# Changes to a nanobody against YafO

The target was the mRNA interferase YafO from Pseudomonadaceae.

Target sequence: MEDFRRYQASMREDLPDYFGYDAEYGSPREIAGCLEHIHLCIPPRKFPKYKKQFDRKCRKGDPENDVALVYTRGLLEPNRFCILGILVPDAHKQSNNNQLMLYLGRLARQFKYDN

Starting nanobody, numbered sequentially along its chain: EVQLVESGGGLVQAGDSLRLSCTASGRTLSRSAVAWFRQAPGKEREFVSVIYRSGGTTDYADSVRGRFSISADSAKNTVYLQMNSLKPEDTAVYYCAVQVTRRVRYSSGGNYDSHWGQGTQVTVSS

Predicted complex (target, then binder):
Amino acid sequence: MEDFRRYQASMREDLPDYFGYDAEYGSPREIAGCLEHIHLCIPPRKFPKYKKQFDRKCRKGDPENDVALVYTRGLLEPNRFCILGILVPDAHKQSNNNQLMLYLGRLARQFKYDN
Amino acid sequence: EVQLVESGGGLVQAGDSLRLSCTASGRTLSRSAVAWFRQAPGKEREFVSVIYRSGGTTDYADSVRGRFSISADSAKNTVYLQMNSLKPEDTAVYYCAVQVTRRVRYSSGGNYDSHWGQGTQVTVSS
Repeated sequence: MEDFRRYQASMREDLPDYFGYDAEYGSPREIAGCLEHIHLCIPPRKFPKYKKQFDRKCRKGDPENDVALVYTRGLLEPNRFCILGILVPDAHKQSNNNQLMLYLGRLARQFKYDN
Repeated sequence: EVQLVESGGGLVQAGDSLRLSCTASGRTLSRSAVAWFRQAPGKEREFVSVIYRSGGTTDYADSVRGRFSISADSAKNTVYLQMNSLKPEDTAVYYCAVQVTRRVRYSSGGNYDSHWGQGTQVTVSS
């Protein structure tokens, strides 16, 4: 929680070693633009310091280390964020579950419209 | 970089319709979330409608659902808000807001900026 706040407040310059690739989810279509996620290492694991954030990706073939922190931001105040949950294990597989992603999308929209 | 211009506001009678436009210059809106908010005097701003350009999904505040419709014209780089069955409660300055991605070389998620238009007044008399 504190590391996420610092990461976002620094415009992603304060990058914790266990934070990885940060991108939007693109599917299902109904949640496009609503959900963002960060690939995570489970502490004490860390991404190698020499890897740039874009290259810090969880692998699909390693479900126990396939972790995503799911979040959203305000429509008006894009510096206001809400963590919606952590997908673990097998985050890639969980993000293919449309019912889960639609649920997270509804939570995201509630936050986005008020902020 | 990006500039938004709202238009289409005016004075109308209850039950009338208006169509608001939000036109962007400097950047295309094709991957942006574009929203309408409104603010009546002495009140906090209120969400009205949003269109998510990546998936074409739309949503509305409960107070306008069924009466207002948001749409986009990519060729004109414009988002519209069709407002039907207007009520005095809809009187407000209407703002268009867009979230645009700053240039992120490695990711579609990256950093975002929000931009506002100057607003357009809608007044609905009884």

Every structure here was predicted, and every binding outcome was computed from those models rather than measured.

## Thr57Asn and Tyr106Gln

The first mutant combined Thr57Asn in CDR2 with Tyr106Gln in CDR3. Thr57 had hydrogen-bonded to the backbone of target Arg29, while Tyr106 had no consistent partner on the target.

The pair scored above the starting nanobody and became the reference, the design on which further changes were built and against which they were judged. Asn57 lay against target Glu30 and bonded to its backbone, while Gln106 only grazed target Lys52. Elsewhere, binder Ser114 lost its bond to the backbone of target Leu75. The asparagine amide may suit the backbone of that target loop, but neither change was tested alone.

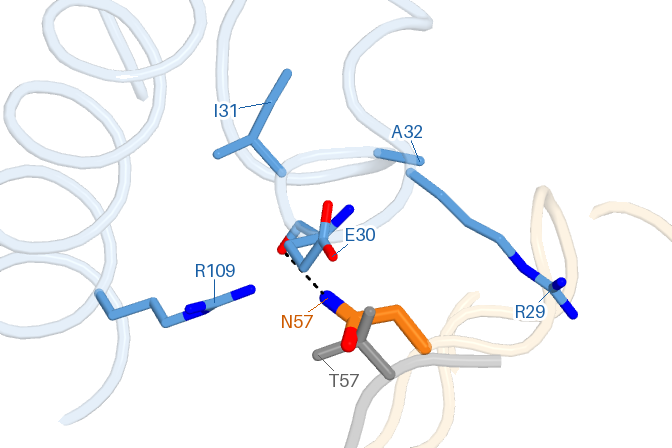
Thr57Asn beside target Arg29, Glu30 and Ile31, with the old side chain gray, the new one orange and target residues blue. Dashes in these pictures mark polar contacts in a single prediction; only those that persist from model to model count as bonds in the text.

## Tyr52Trp and Ser108Gly

Tyr52Trp enlarged a CDR2 ring that had rested on target Gly33, Cys34 and Lys112. Ser108Gly removed a CDR3 side chain that had touched target Tyr21 and Gln53 and bonded to the Asp22 backbone.

Predicted affinity was higher, and both changes were kept. Trp52 covered target Gly33, Cys34 and Tyr113, whereas Gly108 merely brushed Tyr21 and Phe54. In CDR3, the Gly110 backbone bonded to target Arg12, Tyr112 met target Glu36, and Ser114 regained its bond to target Leu75. Binder Phe47 and Val50 lost contact with that leucine. The broader ring or a more flexible loop could each have contributed.

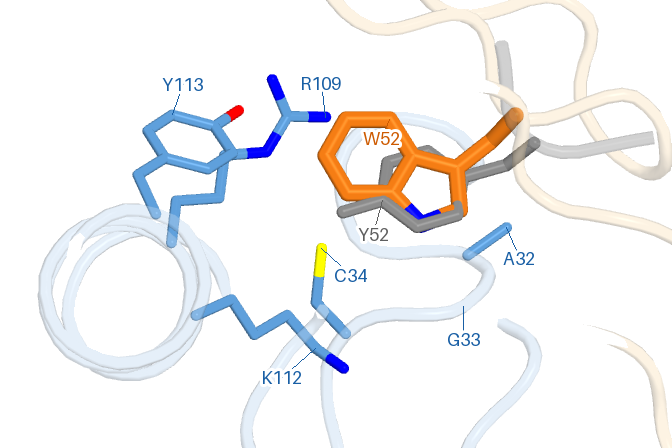
Tyr52Trp among target Gly33, Cys34, Lys112 and Tyr113.

## Ser107Thr

Ser107Thr added a methyl group to a CDR3 residue that had leaned on target Arg12.

This mutant was a better predicted binder and became the reference. Thr107 stayed against target Arg12 and now hydrogen-bonded to it, touched Gln53, and formed a backbone-to-backbone bond with Asp22. Threonine's branched side chain favors an extended backbone, which may have aligned the loop with the target strand while keeping a hydroxyl available.

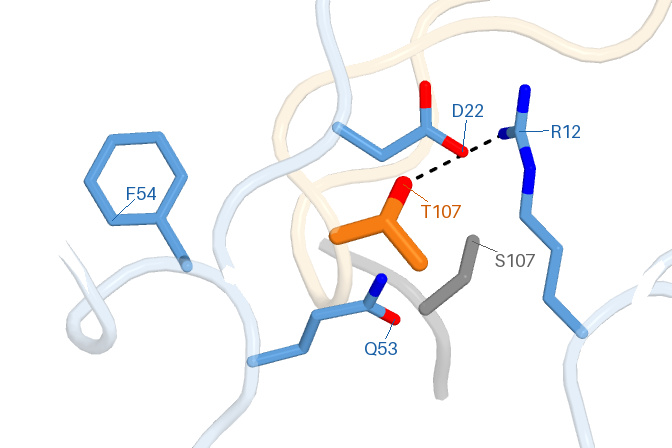
Ser107Thr with target Arg12, Asp22, Gln53 and Phe54.

## Asp59Gly

Asp59Gly removed a CDR2 carboxylate. Asp59 had formed a salt bridge with target Arg109 and had both touched and hydrogen-bonded to target Tyr113.

The change was expected to hurt binding and was dropped. Gly59 hardly reached target Tyr113, and binder Thr107 lost its bonds to target Arg12 and Asp22. Binder Phe47 and Val50 returned to target Leu75, but that packing apparently could not replace a charge pair and its neighboring hydrogen bond.

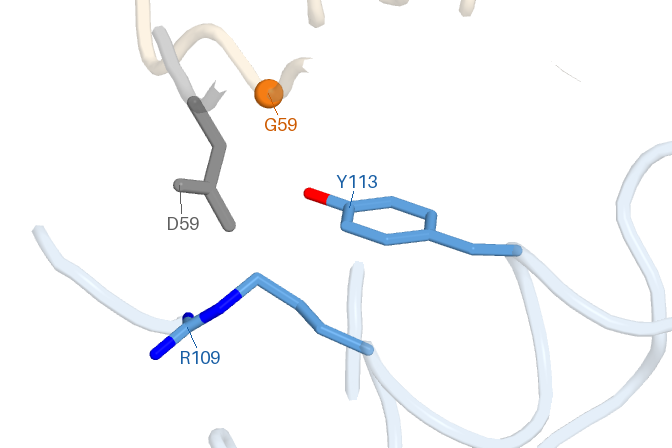
Asp59Gly opposite target Arg109 and Tyr113.

## Ser114Arg

Ser114Arg put a long, positive side chain near the end of CDR3. The serine had bonded to the backbone of target Leu75 and nestled against Leu76 and Pro78.

The mutant scored far below the reference and was discarded. Arg114 kept those contacts and added a bond to the target Leu76 backbone, while binder framework residue Arg45 lost its contact with Leu76. The contacts alone did not explain so large a drop. Placing a bulky, charged group against this nonpolar loop may have been costly.

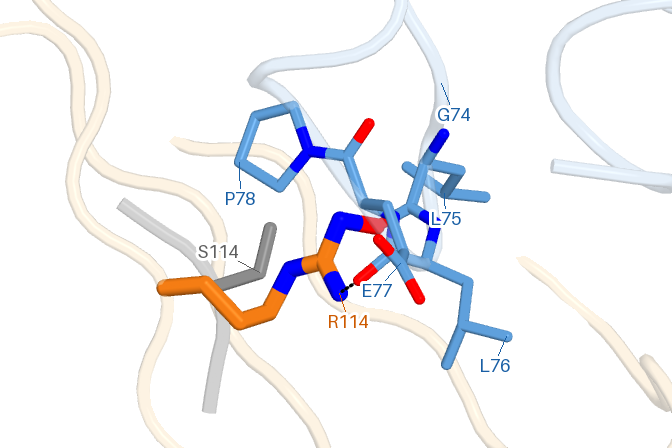
Ser114Arg along the target loop from Gly74 to Pro78.

## Ser32Ala and Gln99Leu

Ser32Ala in CDR1 was paired with Gln99Leu in CDR3. Ser32 had made no lasting target contact, whereas Gln99 had lain against target Leu75 and bonded to the backbones of Gly74 and Leu75.

Predicted affinity was far lower, so the reference stood. The nanobody could not be placed reliably on the target, leaving no new contacts to interpret. Loss of the glutamine's hydrogen bonds was a plausible cause, though this mutant could not separate the two changes.

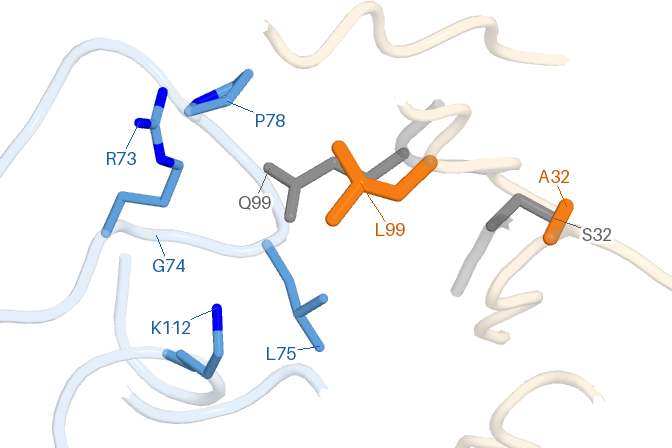
Gln99Leu and Ser32Ala, shown with target Arg73, Gly74, Leu75 and Pro78.

## Gly109Ser

Gly109Ser added a side chain to a CDR3 glycine whose backbone had paired with that of target Asp22.

The result was a poorer predicted binder, and glycine stayed. Ser109 retained the pairing, touched target Asp22 and Ala23, and bonded to Arg12 and Glu36, while binder Ala35 reached target Leu75. However, binder Thr107 lost its Arg12 packing and Asp22 bond, and binder Tyr112 left Glu36. The serine seemed to gain its contacts at its neighbors' expense.

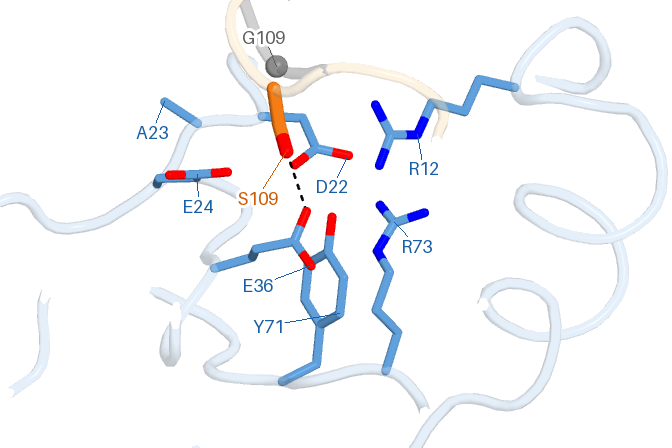
Gly109Ser near target Arg12, Asp22, Ala23 and Glu36.

## Thr107Ile and Ser114Gly

Thr107Ile and Ser114Gly each removed a hydroxyl from CDR3. Thr107 had engaged target Arg12, Gln53 and the Asp22 backbone, and Ser114 had contacted target Leu75, Leu76 and Pro78.

Together they scored below the reference, and neither was kept. Ile107 still touched target Arg12 and Gln53 but made neither of threonine's hydrogen bonds, and Gly114 only skimmed Pro78. Binder Val50 and Gln99 gained packing on target Leu75 and Pro78, respectively. The lost polar contacts probably outweighed those gains, although the cost could not be assigned to one site.

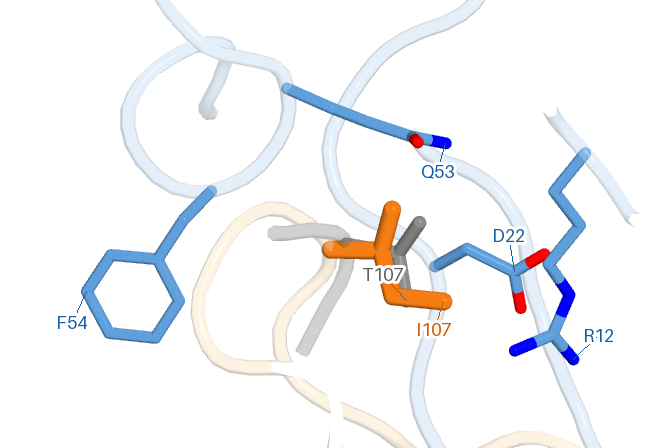
Thr107Ile beside target Arg12, Asp22, Gln53 and Phe54.

## Gly109Ser and Ser114Arg

Gly109Ser and Ser114Arg were next made together. In the reference, Gly109 paired with the target Asp22 backbone, and Ser114 bonded to the target Leu75 backbone while touching Leu76 and Pro78.

The combination was expected to hurt and was set aside. Ser109 bonded to the backbone of target Glu24 instead, and Arg114 kept only Pro78. Binder Thr107 lost its Asp22 bond and its packing on Arg12 and Gln53. As with Gly109Ser alone, the pairing of CDR3 with the target strand appeared disturbed.

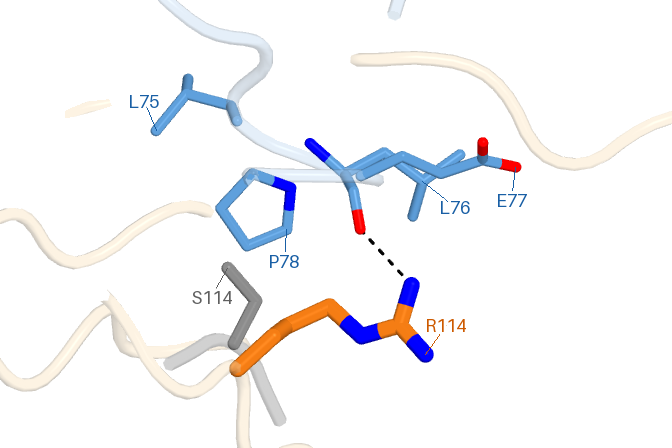
Ser114Arg from the double mutant, with target Leu75, Leu76, Glu77 and Pro78.

## Gly55Ser

Gly55Ser altered a CDR2 glycine that had made only glancing contact with target Arg29 and Ala32.

This change was expected to help, and the mutant became the reference. Ser55 hydrogen-bonded to target Arg29 through its own backbone. Since the bond did not use the hydroxyl, serine may have acted by steadying the loop in a suitable shape.

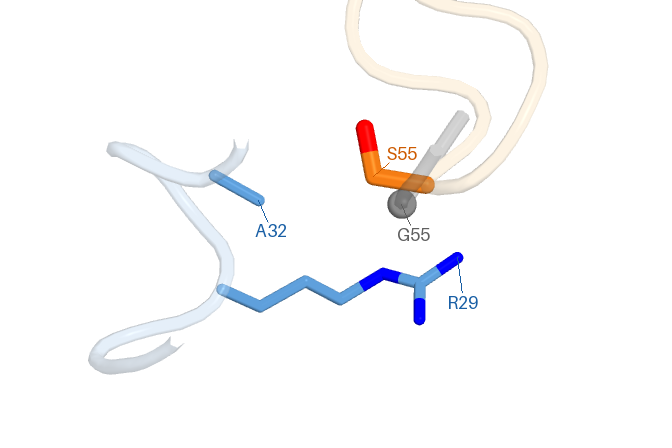
Gly55Ser next to target Arg29 and Ala32.

## Gln99Leu

Gln99Leu was now made alone, replacing the amide that had bonded to the backbones of target Gly74 and Leu75 and rested against Leu75.

The mutant was a far poorer predicted binder and was not kept. Leu99 touched target Pro78 and made neither bond. Binder Ser114 shifted its bond from target Leu75 to Leu76, and binder Val50 gained contact with Leu75. Although this target loop has nonpolar side chains, its backbone probably needs a polar partner, which leucine cannot supply. Gln99Leu could therefore have accounted for the earlier drop without Ser32Ala.

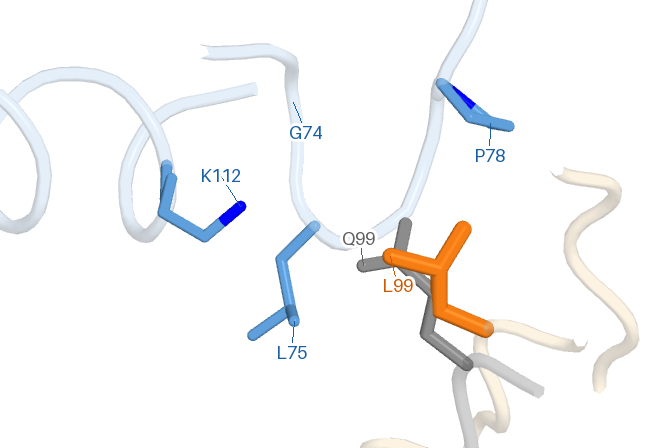
Gln99Leu facing target Gly74, Leu75 and Pro78.

## Ser114Arg in the Ser55 background

Ser114Arg was repeated on the reference that now carried Ser55. Ser114 still bonded to the target Leu75 backbone and touched Leu76 and Pro78.

Predicted affinity was lower, and serine was retained. Arg114 preserved the packing but bonded to the backbone of target Leu76 instead. Arginine had also fared badly when it kept the Leu75 bond, so size or charge seemed a likelier cause than the switch of partner.

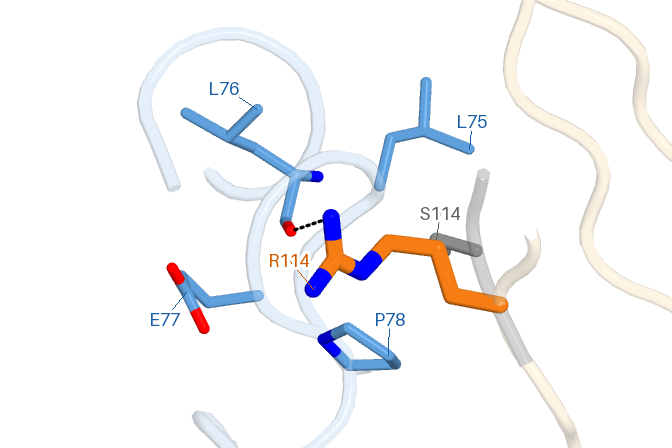
Ser114Arg in the Ser55 background, beside target Leu75, Leu76, Glu77 and Pro78.

## Trp52Leu and Thr58Glu

Trp52Leu and Thr58Glu both fell in CDR2. Trp52 had spanned target Gly33, Cys34, Arg109 and Tyr113, while Thr58 had scarcely met Arg109.

This mutant scored far below the reference and was dropped. Leu52 reached only target Gly33, and Glu58 found no stable partner. Binder Thr107 lost its bond to target Asp22, binder Tyr112 left Glu36, and binder Ser114 added a bond to the Leu76 backbone. Losing the broad aromatic surface was the likeliest cause, though a cost from the new glutamate could not be excluded.

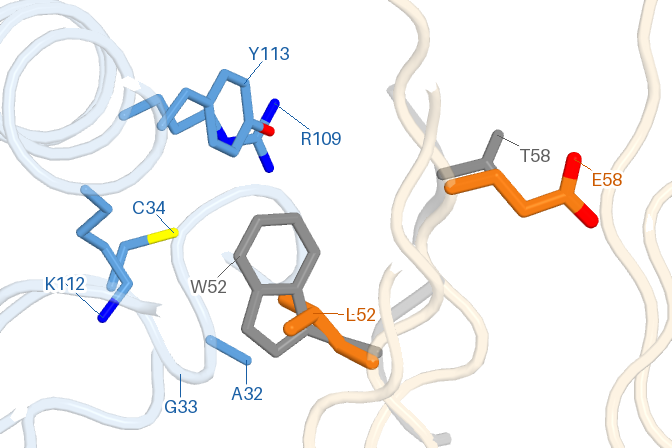
Trp52Leu and Thr58Glu with target Gly33, Cys34, Arg109 and Tyr113.

## Ala33Ile and Ser114Arg

Ala33Ile enlarged a CDR1 residue that had just brushed target Leu75. It came with Ser114Arg, replacing the serine that contacted target Leu75, Leu76 and Pro78.

The pair made a poorer predicted binder, leaving the reference unchanged. Ile33 made only faint contact with target Gly33 and Leu75, and Arg114 again bonded to the Leu76 backbone. Binder Arg45 and Tyr112 lost their packing on target Leu76 and Glu36, respectively. The result resembled the other arginine mutants, with no clear sign that isoleucine compensated.

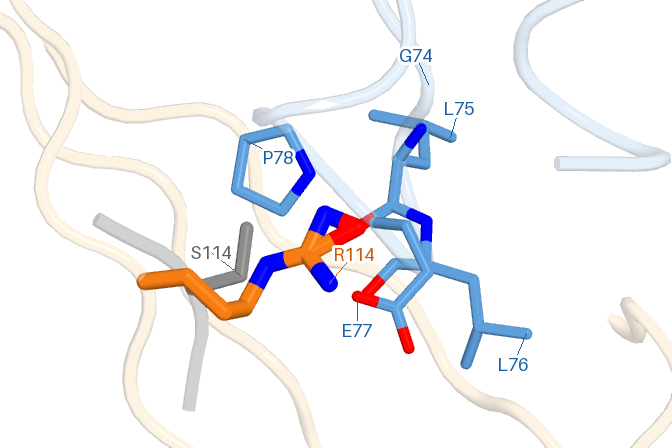
Ser114Arg from the mutant also carrying Ala33Ile, along target Gly74 to Pro78.

## Asp113Thr

Asp113Thr removed a negative charge from a CDR3 position at the fringe of target Pro78.

Predicted affinity was essentially unchanged, and the reference kept aspartate. Thr113 touched the proline just as lightly, suggesting that neither side chain contributed much to the interface.

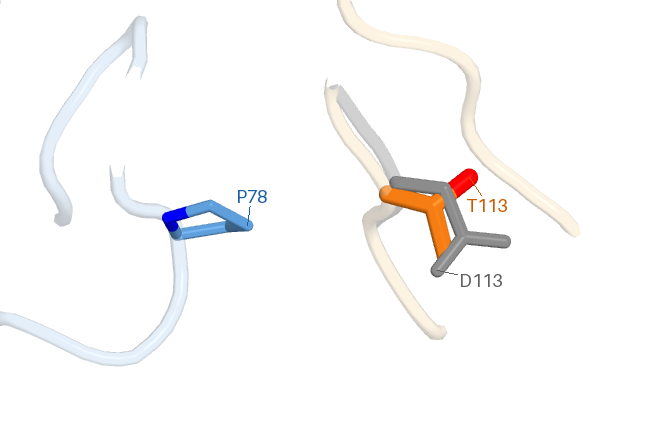
Asp113Thr near target Pro78.

## Gly110Val

Gly110Val placed a branched side chain on a CDR3 residue whose backbone had bonded to target Arg12.

The mutant scored about level with the reference and was not adopted. Val110 kept that bond and added packing on target Glu24, while binder Thr107 gained a bond to the target Asp22 backbone. A contact made through the backbone can survive a new side chain, which may explain the tolerance, but the extra contacts brought no evident benefit.

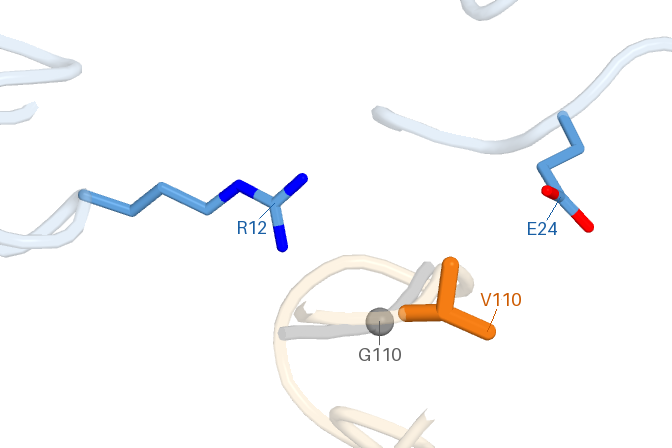
Gly110Val with target Arg12 and Glu24.

## Tyr112Met

Tyr112Met exchanged a CDR3 ring for a flexible, nonpolar chain. The tyrosine had hydrogen-bonded to target Glu24 and lain against Glu36, Arg73 and Pro78.

The change was expected to hurt and was not carried forward. Met112 held on to target Arg73 alone. Binder Thr107 lost its Arg12 packing and Asp22 bond, and binder Arg45 left target Leu76. Tyrosine probably suited this charged patch by offering both a flat surface and a hydroxyl.

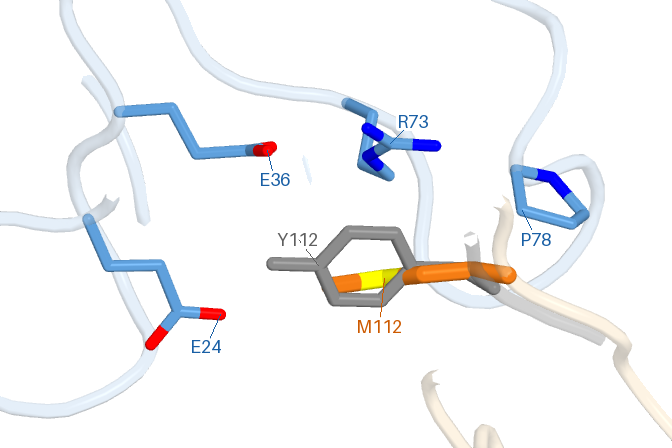
Tyr112Met among target Glu24, Glu36, Arg73 and Pro78.

## Thr57Asn, Tyr106Gln, Tyr52Trp, Ser108Gly, Ser107Thr and Gly55Ser together

The best design overall was the reference established by Gly55Ser, which carried these six changes. It was a far better predicted binder than the starting nanobody, and its interface was modelled with moderate confidence.

Final sequence: EVQLVESGGGLVQAGDSLRLSCTASGRTLSRSAVAWFRQAPGKEREFVSVIWRSSGNTDYADSVRGRFSISADSAKNTVYLQMNSLKPEDTAVYYCAVQVTRRVRQTGGGNYDSHWGQGTQVTVSS

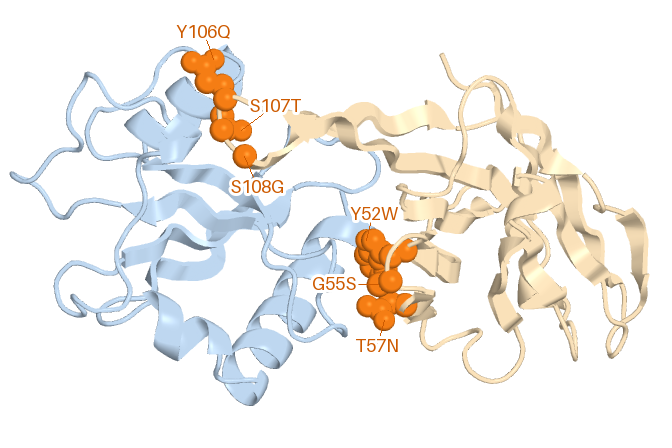
The whole final complex, with the target pale blue, the binder pale orange and the side chains that differ from the start as orange spheres.

## What the predictions favored against YafO

In CDR2, the predictions favored an aspartate at 59 to pair with target Arg109 and Tyr113. They also favored a large aromatic at 52 over target Gly33, Cys34 and Tyr113, although that position was only changed alongside others. Binder Ser55 and Asn57 supplied hydrogen bonds to the target loop at Arg29 and Glu30, with only the serine's benefit shown alone.

At the target loop from Gly74 to Pro78, the preferred arrangement was neutral polar side chains, binder Gln99 and the small Ser114, bonding to the backbone while framework Phe37 and Arg45 packed against its leucines. Along target Asp22 to Glu24 and nearby Arg12, the models favored threonine at binder position 107, glycine at 109 and tyrosine at 112. Binder positions 110 and 113 each tolerated the one alternative tried.

The predictions argued most strongly against leucine at 99, arginine at 114, and Trp52Leu combined with Thr58Glu. They also disfavored glycine at 59, serine at 109, methionine at 112, and removing the hydroxyls at 107 and 114 together. Added contacts did not reliably raise predicted affinity, particularly when they came with the loss of existing ones.